# Engineering a nanobody against phosphoglycerate mutase

The target is a phosphoglycerate mutase protein from Alphaproteobacteria.

Target sequence: MIYLLRHGETVWNTLGRFQGQKDSPLTTQGIEQADFVAEVLHCELAGDLRSFEMQVSPLGRTRETACRVQRLLPLVSTEDARLMEVTVGSWDGMTKFEIEAEYPGALQGSDIFNWYFKSPDGESFEDACDRAKAWLTRVQRPTVAISHGLFGRIMRGVYAGLSKREMLELPVPQDGLYRLHEGEISYIDG

Starting nanobody, numbered sequentially along its chain: EVQLVESGGGLVQAGDSLRLSCTASGRISSNDAVAWFRQAPGKEREFVSVILWNLGFRDYADSVRGRFSISADSAKNTVYLQMNSLKPEDTAVYYCAVGPVDGGGYLTDPEKYDHWGQGTQVTVSS

Folding the sequences together gives this model.
Amino acid sequence: MIYLLRHGETVWNTLGRFQGQKDSPLTTQGIEQADFVAEVLHCELAGDLRSFEMQVSPLGRTRETACRVQRLLPLVSTEDARLMEVTVGSWDGMTKFEIEAEYPGALQGSDIFNWYFKSPDGESFEDACDRAKAWLTRVQRPTVAISHGLFGRIMRGVYAGLSKREMLELPVPQDGLYRLHEGEISYIDG
Amino acid sequence: EVQLVESGGGLVQAGDSLRLSCTASGRISSNDAVAWFRQAPGKEREFVSVILWNLGFRDYADSVRGRFSISADSAKNTVYLQMNSLKPEDTAVYYCAVGPVDGGGYLTDPEKYDHWGQGTQVTVSS
């Protein structure tokens, strides 16, 4: 059983910047989201807390979200680089508008779902899927995982056997969590 | 090196308004945050508001949301805090601070900020 969380809202989320493997701080709403999701998770794990471990992406925004969760749920926690966001390389921290201005034509033929993989020095879709598979095969006990938007889509898609198009169209909410259990995915928001 | 000077504090009655100013002596980066914190006697310094320099991002502590507003005038290298509907519990020394937005953390955390002003006293009597 896996509970998958996205980090709380960050400053760059509000500005339309794809953070990749760079960081910006949680907003006050991001802190509130993390605290709320911690309460939802507490209800989900009630009576079974000791069987769970927490694994956290080592990026700042996921670490800060994990800190909020641990204030309510003192889970044993480790960091795992396989949970990091997809990097778009030199495009990390840019908006789509900035990319189009700096690299004219680079996003030609892309849509709102696949533009991430147009970066010439970013992580490929296949490599991101391989990372997700590698992490999933190593889960040995009930796990709370704190990760990101795009990588969270890829993780859920790999888990459920979705096509590339289907997984990249998945929602990326910050005010709830996903339960991955026995081949099924459920969204839980309280 | 950035030096910050606050001004505009004073003694006012509950319900009054004040406008605080924070003027920087050096350049503030487009990726810097400029924040207001306050410290009442015997209490820890608490977050009030933040603005990102030359960007549209603003944020507020719940205790002041709807009453205070933050703004910037980049030509004057100055950030303002407009404080309306003041309450006795707003009494504090108000500090201006600057720090990088990059690198994660919390904008509400004083440790995020590298440079601090010396503060201006605001006193709200009942």

Every structure here, and every gain or loss in binding, is a computed estimate rather than a measurement.

## CDR3 against the target's helices

The first design makes the mutation Tyr106→Ile in the nanobody's CDR3 loop, and predicted binding is greatly reduced relative to the parent, the starting nanobody. The tyrosine lies against target Leu26, Ile31, Glu64 and Arg68, and hydrogen-bonds to the backbone and side chain of Glu64. With isoleucine, no reliable binding mode emerges, which suggests that a short hydrophobic group cannot replace the ring and its hydroxyl.

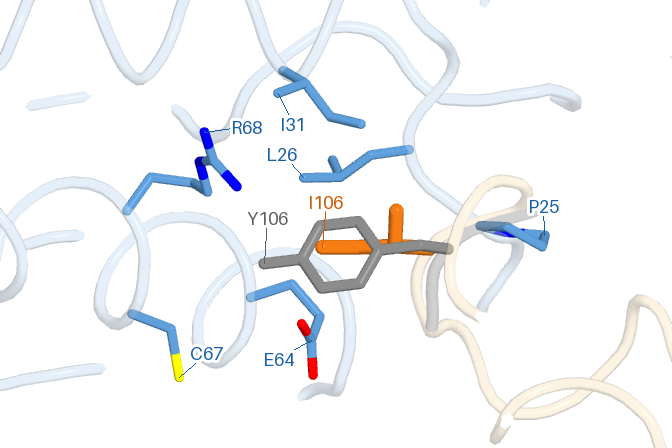
Tyr106→Ile, with the old side chain gray, the new one orange, and target residues including Leu26, Ile31, Glu64 and Arg68 blue. Throughout, dashed lines are the polar contacts of just the one model drawn; the discussion ignores those that don't recur across predictions.

Tyr106→Gly ranks far worse than the parent. Glycine removes the side chain that spans target Leu26, Ile31, Glu64 and Arg68, and the nanobody can no longer be placed with confidence. An unfilled site and a more flexible loop may both contribute.

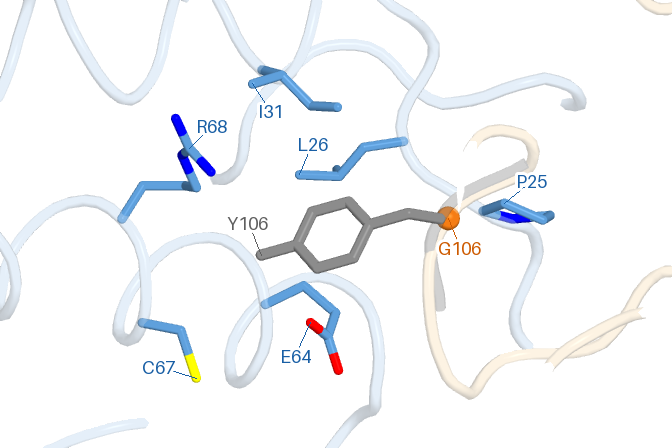
Tyr106→Gly laid onto the parent's pose, among target Leu26, Ile31, Glu64 and Arg68.

## CDR3 around the target's Pro25 loop

With Lys112→Asn, late in CDR3, predicted binding falls sharply. The lysine only grazes target Pro25, yet the variant's position on the target becomes uncertain. So slight a contact does not explain so large a loss.

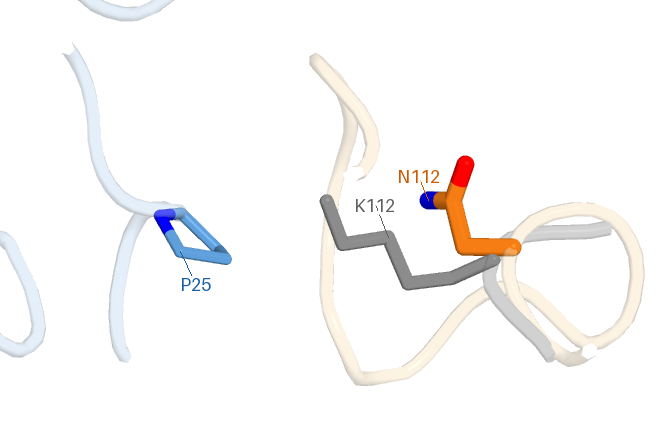
Lys112→Asn superimposed on the parent's pose, beside target Pro25.

The next design carries Val101→Gln and ranks far below the parent. Valine rests against target Val11 and Pro25, both nonpolar, whereas the glutamine variant yields no dependable complex. A longer side chain whose amide needs hydrogen-bond partners probably suits this patch poorly.

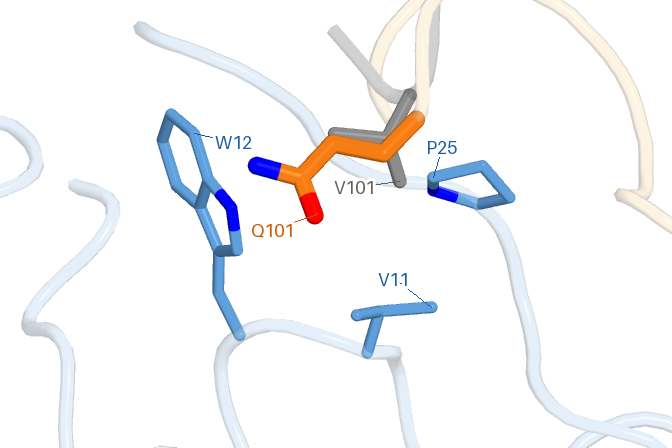
Val101→Gln laid onto the parent's pose, with target Val11, Trp12 and Pro25.

One residue along, Asp102→Tyr greatly reduces predicted binding. The aspartate lies against target Trp12. Although aromatic rings often pair well with tryptophan, no convincing arrangement is found for the tyrosine variant. The ring may be too bulky, or the aspartate may help shape the CDR3 turn.

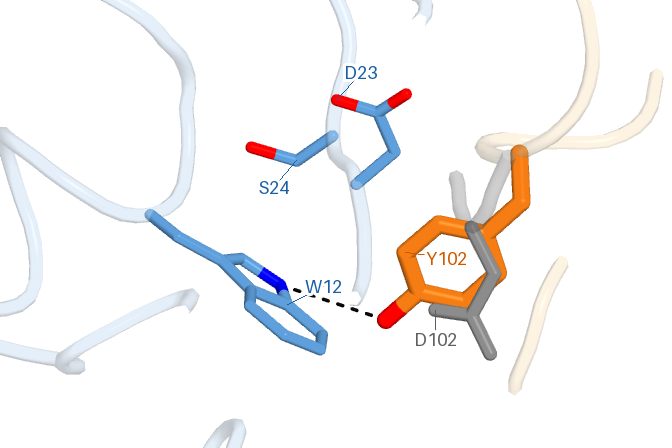
Asp102→Tyr near target Trp12, Asp23 and Ser24.

The mutation Gly105→Ser ranks much worse. In the parent, the glycine forms a backbone-to-backbone hydrogen bond with target Leu26; the serine's backbone bonds to target Glu64 instead. Nearby, nanobody Val101 loses contact with target Val11, Gly103 loses its backbone bond to target Asp23, and Tyr106 parts from target Leu26. Even a small side chain here appears to shift how the loop is seated.

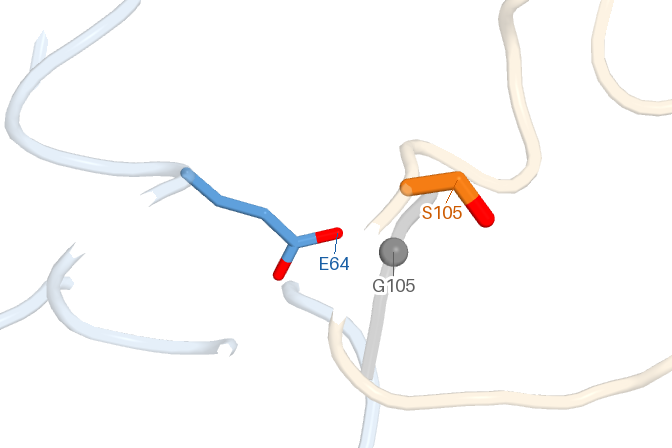
Gly105→Ser beside target Glu64.

For Leu107→Asn, predicted binding is strongly reduced. Leucine covers target Val11 and Pro25, sharing that patch with nanobody Val101. Asparagine is similar in size but polar, and its design has no trustworthy bound structure, probably because burying an amide against hydrocarbon is costly.

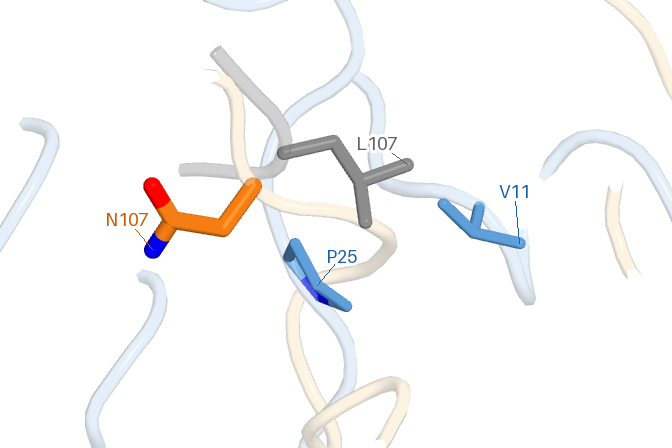
Leu107→Asn overlaid on the parent's pose, with target Val11 and Pro25.

## CDR3 between target Val11 and Glu64

Tyr106→Gln gives a design that ranks far worse than the parent. Glutamine could in principle hydrogen-bond to target Glu64 as tyrosine does, but it has no broad ring to lay against target Leu26, Ile31 and Arg68. The modelled complex is unreliable, suggesting that polarity alone is insufficient.

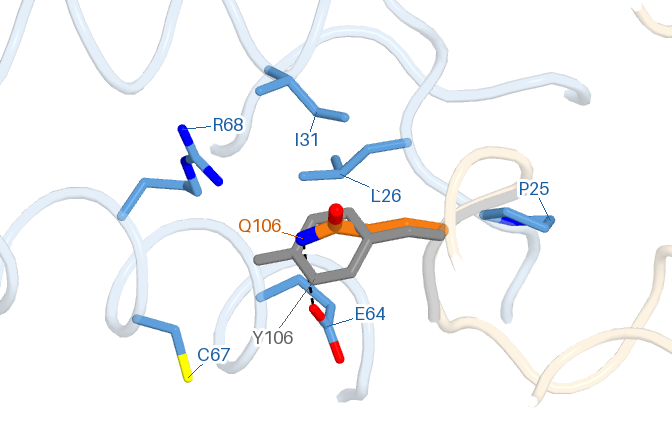
Tyr106→Gln among target Leu26, Ile31, Glu64 and Arg68.

A large drop in predicted binding follows Leu107→Ser. Serine offers little to replace leucine's contact with target Val11 and Pro25, and the nanobody's placement is left in doubt. Together with the asparagine result, this points to a need for nonpolar surface at position 107.

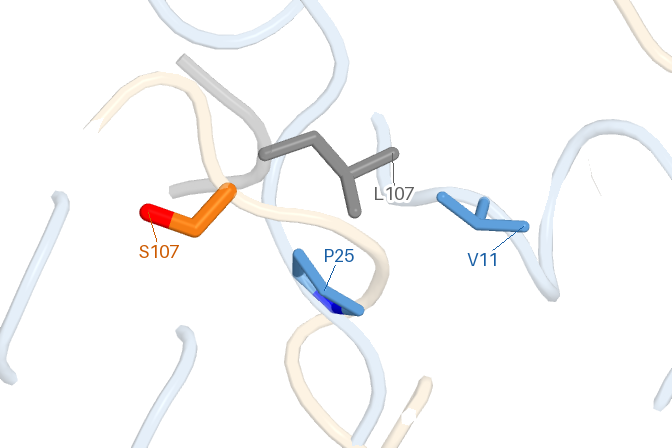
Leu107→Ser laid onto the parent's pose, next to target Val11 and Pro25.

Gly105→Ile ranks far behind the parent. The backbone bond to target Leu26 cannot be assessed in the variant, which has no well-defined binding mode. Since small, polar serine and bulky, nonpolar isoleucine both fare badly, the position probably depends on glycine's close approach or its backbone freedom.

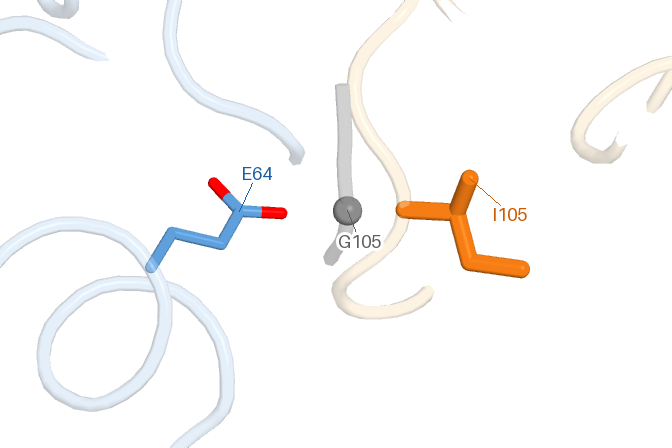
Gly105→Ile beside target Glu64.

With Gly103→Arg, predicted binding is improved, and this design becomes the parent. The glycine's backbone bond to target Asp23 disappears, and arginine only brushes target Asp23, Ser24 and Pro25. The new contacts arise further along CDR3: Leu107 gains a backbone-to-backbone hydrogen bond with target Leu26 and meets target Thr27, while Thr108 settles against target Ile31. Nanobody Val101, meanwhile, loses touch with target Val11. The benefit thus seems to come from reseating the loop, since the arginine itself shows no salt bridge to Asp23.

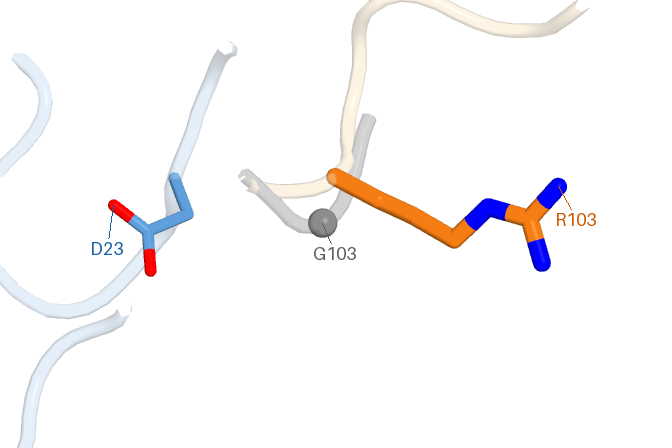
Gly103→Arg near target Asp23.

## CDR2 and CDR3 along target Asp23 to Thr27

In CDR2, Phe57→Tyr ranks far worse than the new parent. The phenylalanine sits against target Val11, Thr14 and Thr27, and adding just a hydroxyl leaves the complex poorly defined. That oxygen may crowd the target or be buried without a partner.

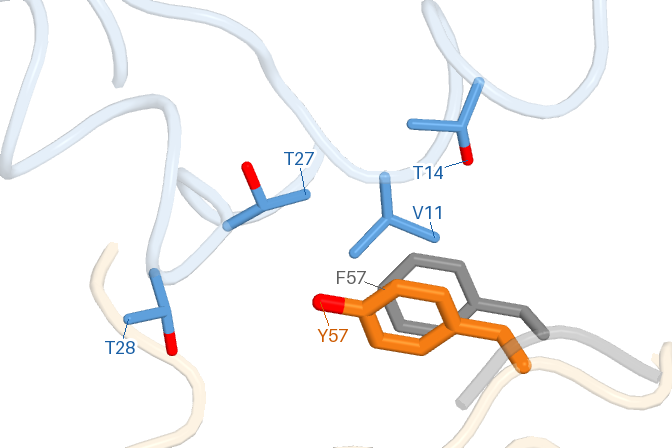
Phe57→Tyr with target Val11, Thr14, Thr27 and Thr28.

Back in CDR3, Gly104→Lys sharply reduces predicted binding. The glycine makes only glancing contact with target Asp23, Ser24 and Pro25, and the lysine variant cannot be positioned reliably. These contacts do not account for the loss, though the turn may need glycine's flexibility.

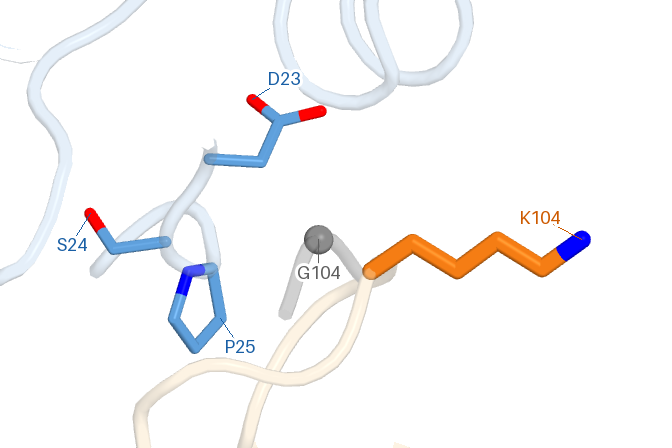
Gly104→Lys superimposed on the parent's pose, by target Asp23, Ser24 and Pro25.

The design with Tyr106→Leu ranks much worse than the parent. Leucine still touches target Leu26, Ile31 and Glu64, but loses the contact with Arg68 and the hydrogen bond to the Glu64 backbone. Nanobody Leu107 also slips away from target Thr27. Taken with isoleucine, glycine and glutamine, this suggests that the site favors tyrosine's combination of reach, flat surface and hydrogen bonding, although no variant separates these contributions.

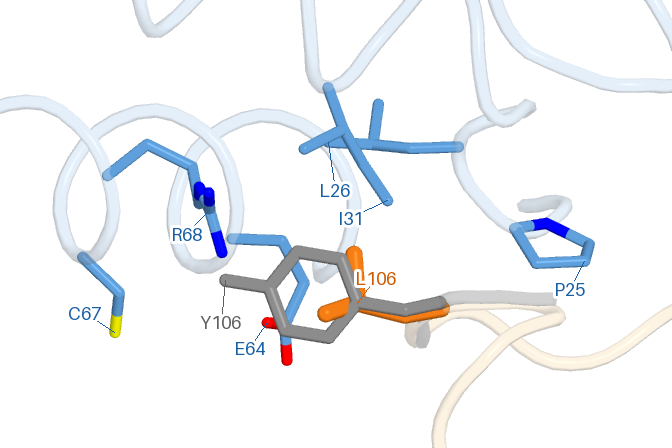
Tyr106→Leu among target Leu26, Ile31, Glu64 and Arg68.

Leu107→Val improves predicted binding and is carried forward alongside Arg103. Valine gives up target Val11 but keeps Pro25, Thr27 and the backbone bond to Leu26, and it now nestles against Leu26 as well. Unlike asparagine and serine, it preserves the position's nonpolar character. Its compact, β-branched shape may also favor the extended backbone that pairs with the target's loop.

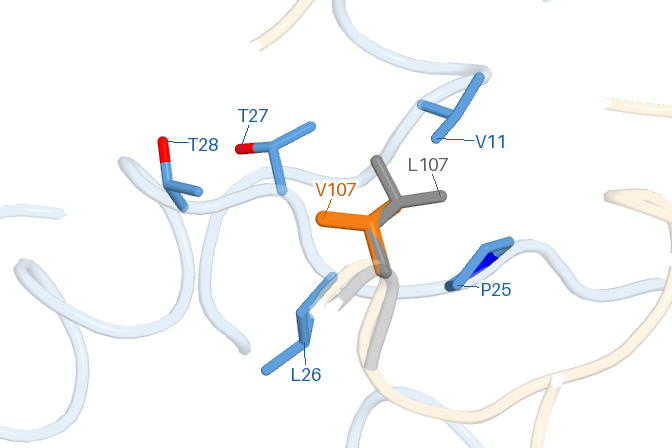
Leu107→Val with target Val11, Pro25, Leu26, Thr27 and Thr28.

## The interface as a whole

The best design combines Gly103→Arg and Leu107→Val. It ranks far better than the starting nanobody, and its interface is predicted with moderate confidence.

Final sequence: EVQLVESGGGLVQAGDSLRLSCTASGRISSNDAVAWFRQAPGKEREFVSVILWNLGFRDYADSVRGRFSISADSAKNTVYLQMNSLKPEDTAVYYCAVGPVDRGGYVTDPEKYDHWGQGTQVTVSS

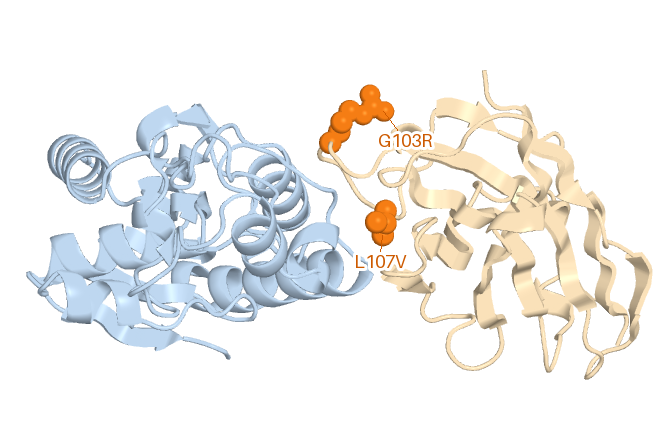
The final complex, with the target pale blue, the nanobody pale orange, and the side chains of Arg103 and Val107 as orange spheres.

The predictions favor a binder whose CDR3 runs closely along the target's loop, with backbone hydrogen bonds from positions 105 and 107 to target Leu26. Between them, tyrosine is preferred at 106, spanning target Leu26, Ile31, Glu64 and Arg68. Compact nonpolar side chains suit 101 and 107, beside target Pro25. Arginine is favored over glycine at 103, apparently through its effect on the loop.

Outside CDR3, phenylalanine at 57 suits target Val11, Thr14 and Thr27. Nanobody Phe47 touches target Thr28, and Asp59 and Arg65 hydrogen-bond to it, while nanobody Asp62 lies near the like charge of target Glu32. These four nanobody positions remain untested.

The predictions disfavor replacing glycine at 104 or 105, placing polar residues at 101 or 107, and introducing tyrosine at 57 or 102. They also favor keeping Lys112, a reminder that a residue with little target contact is not necessarily free to change.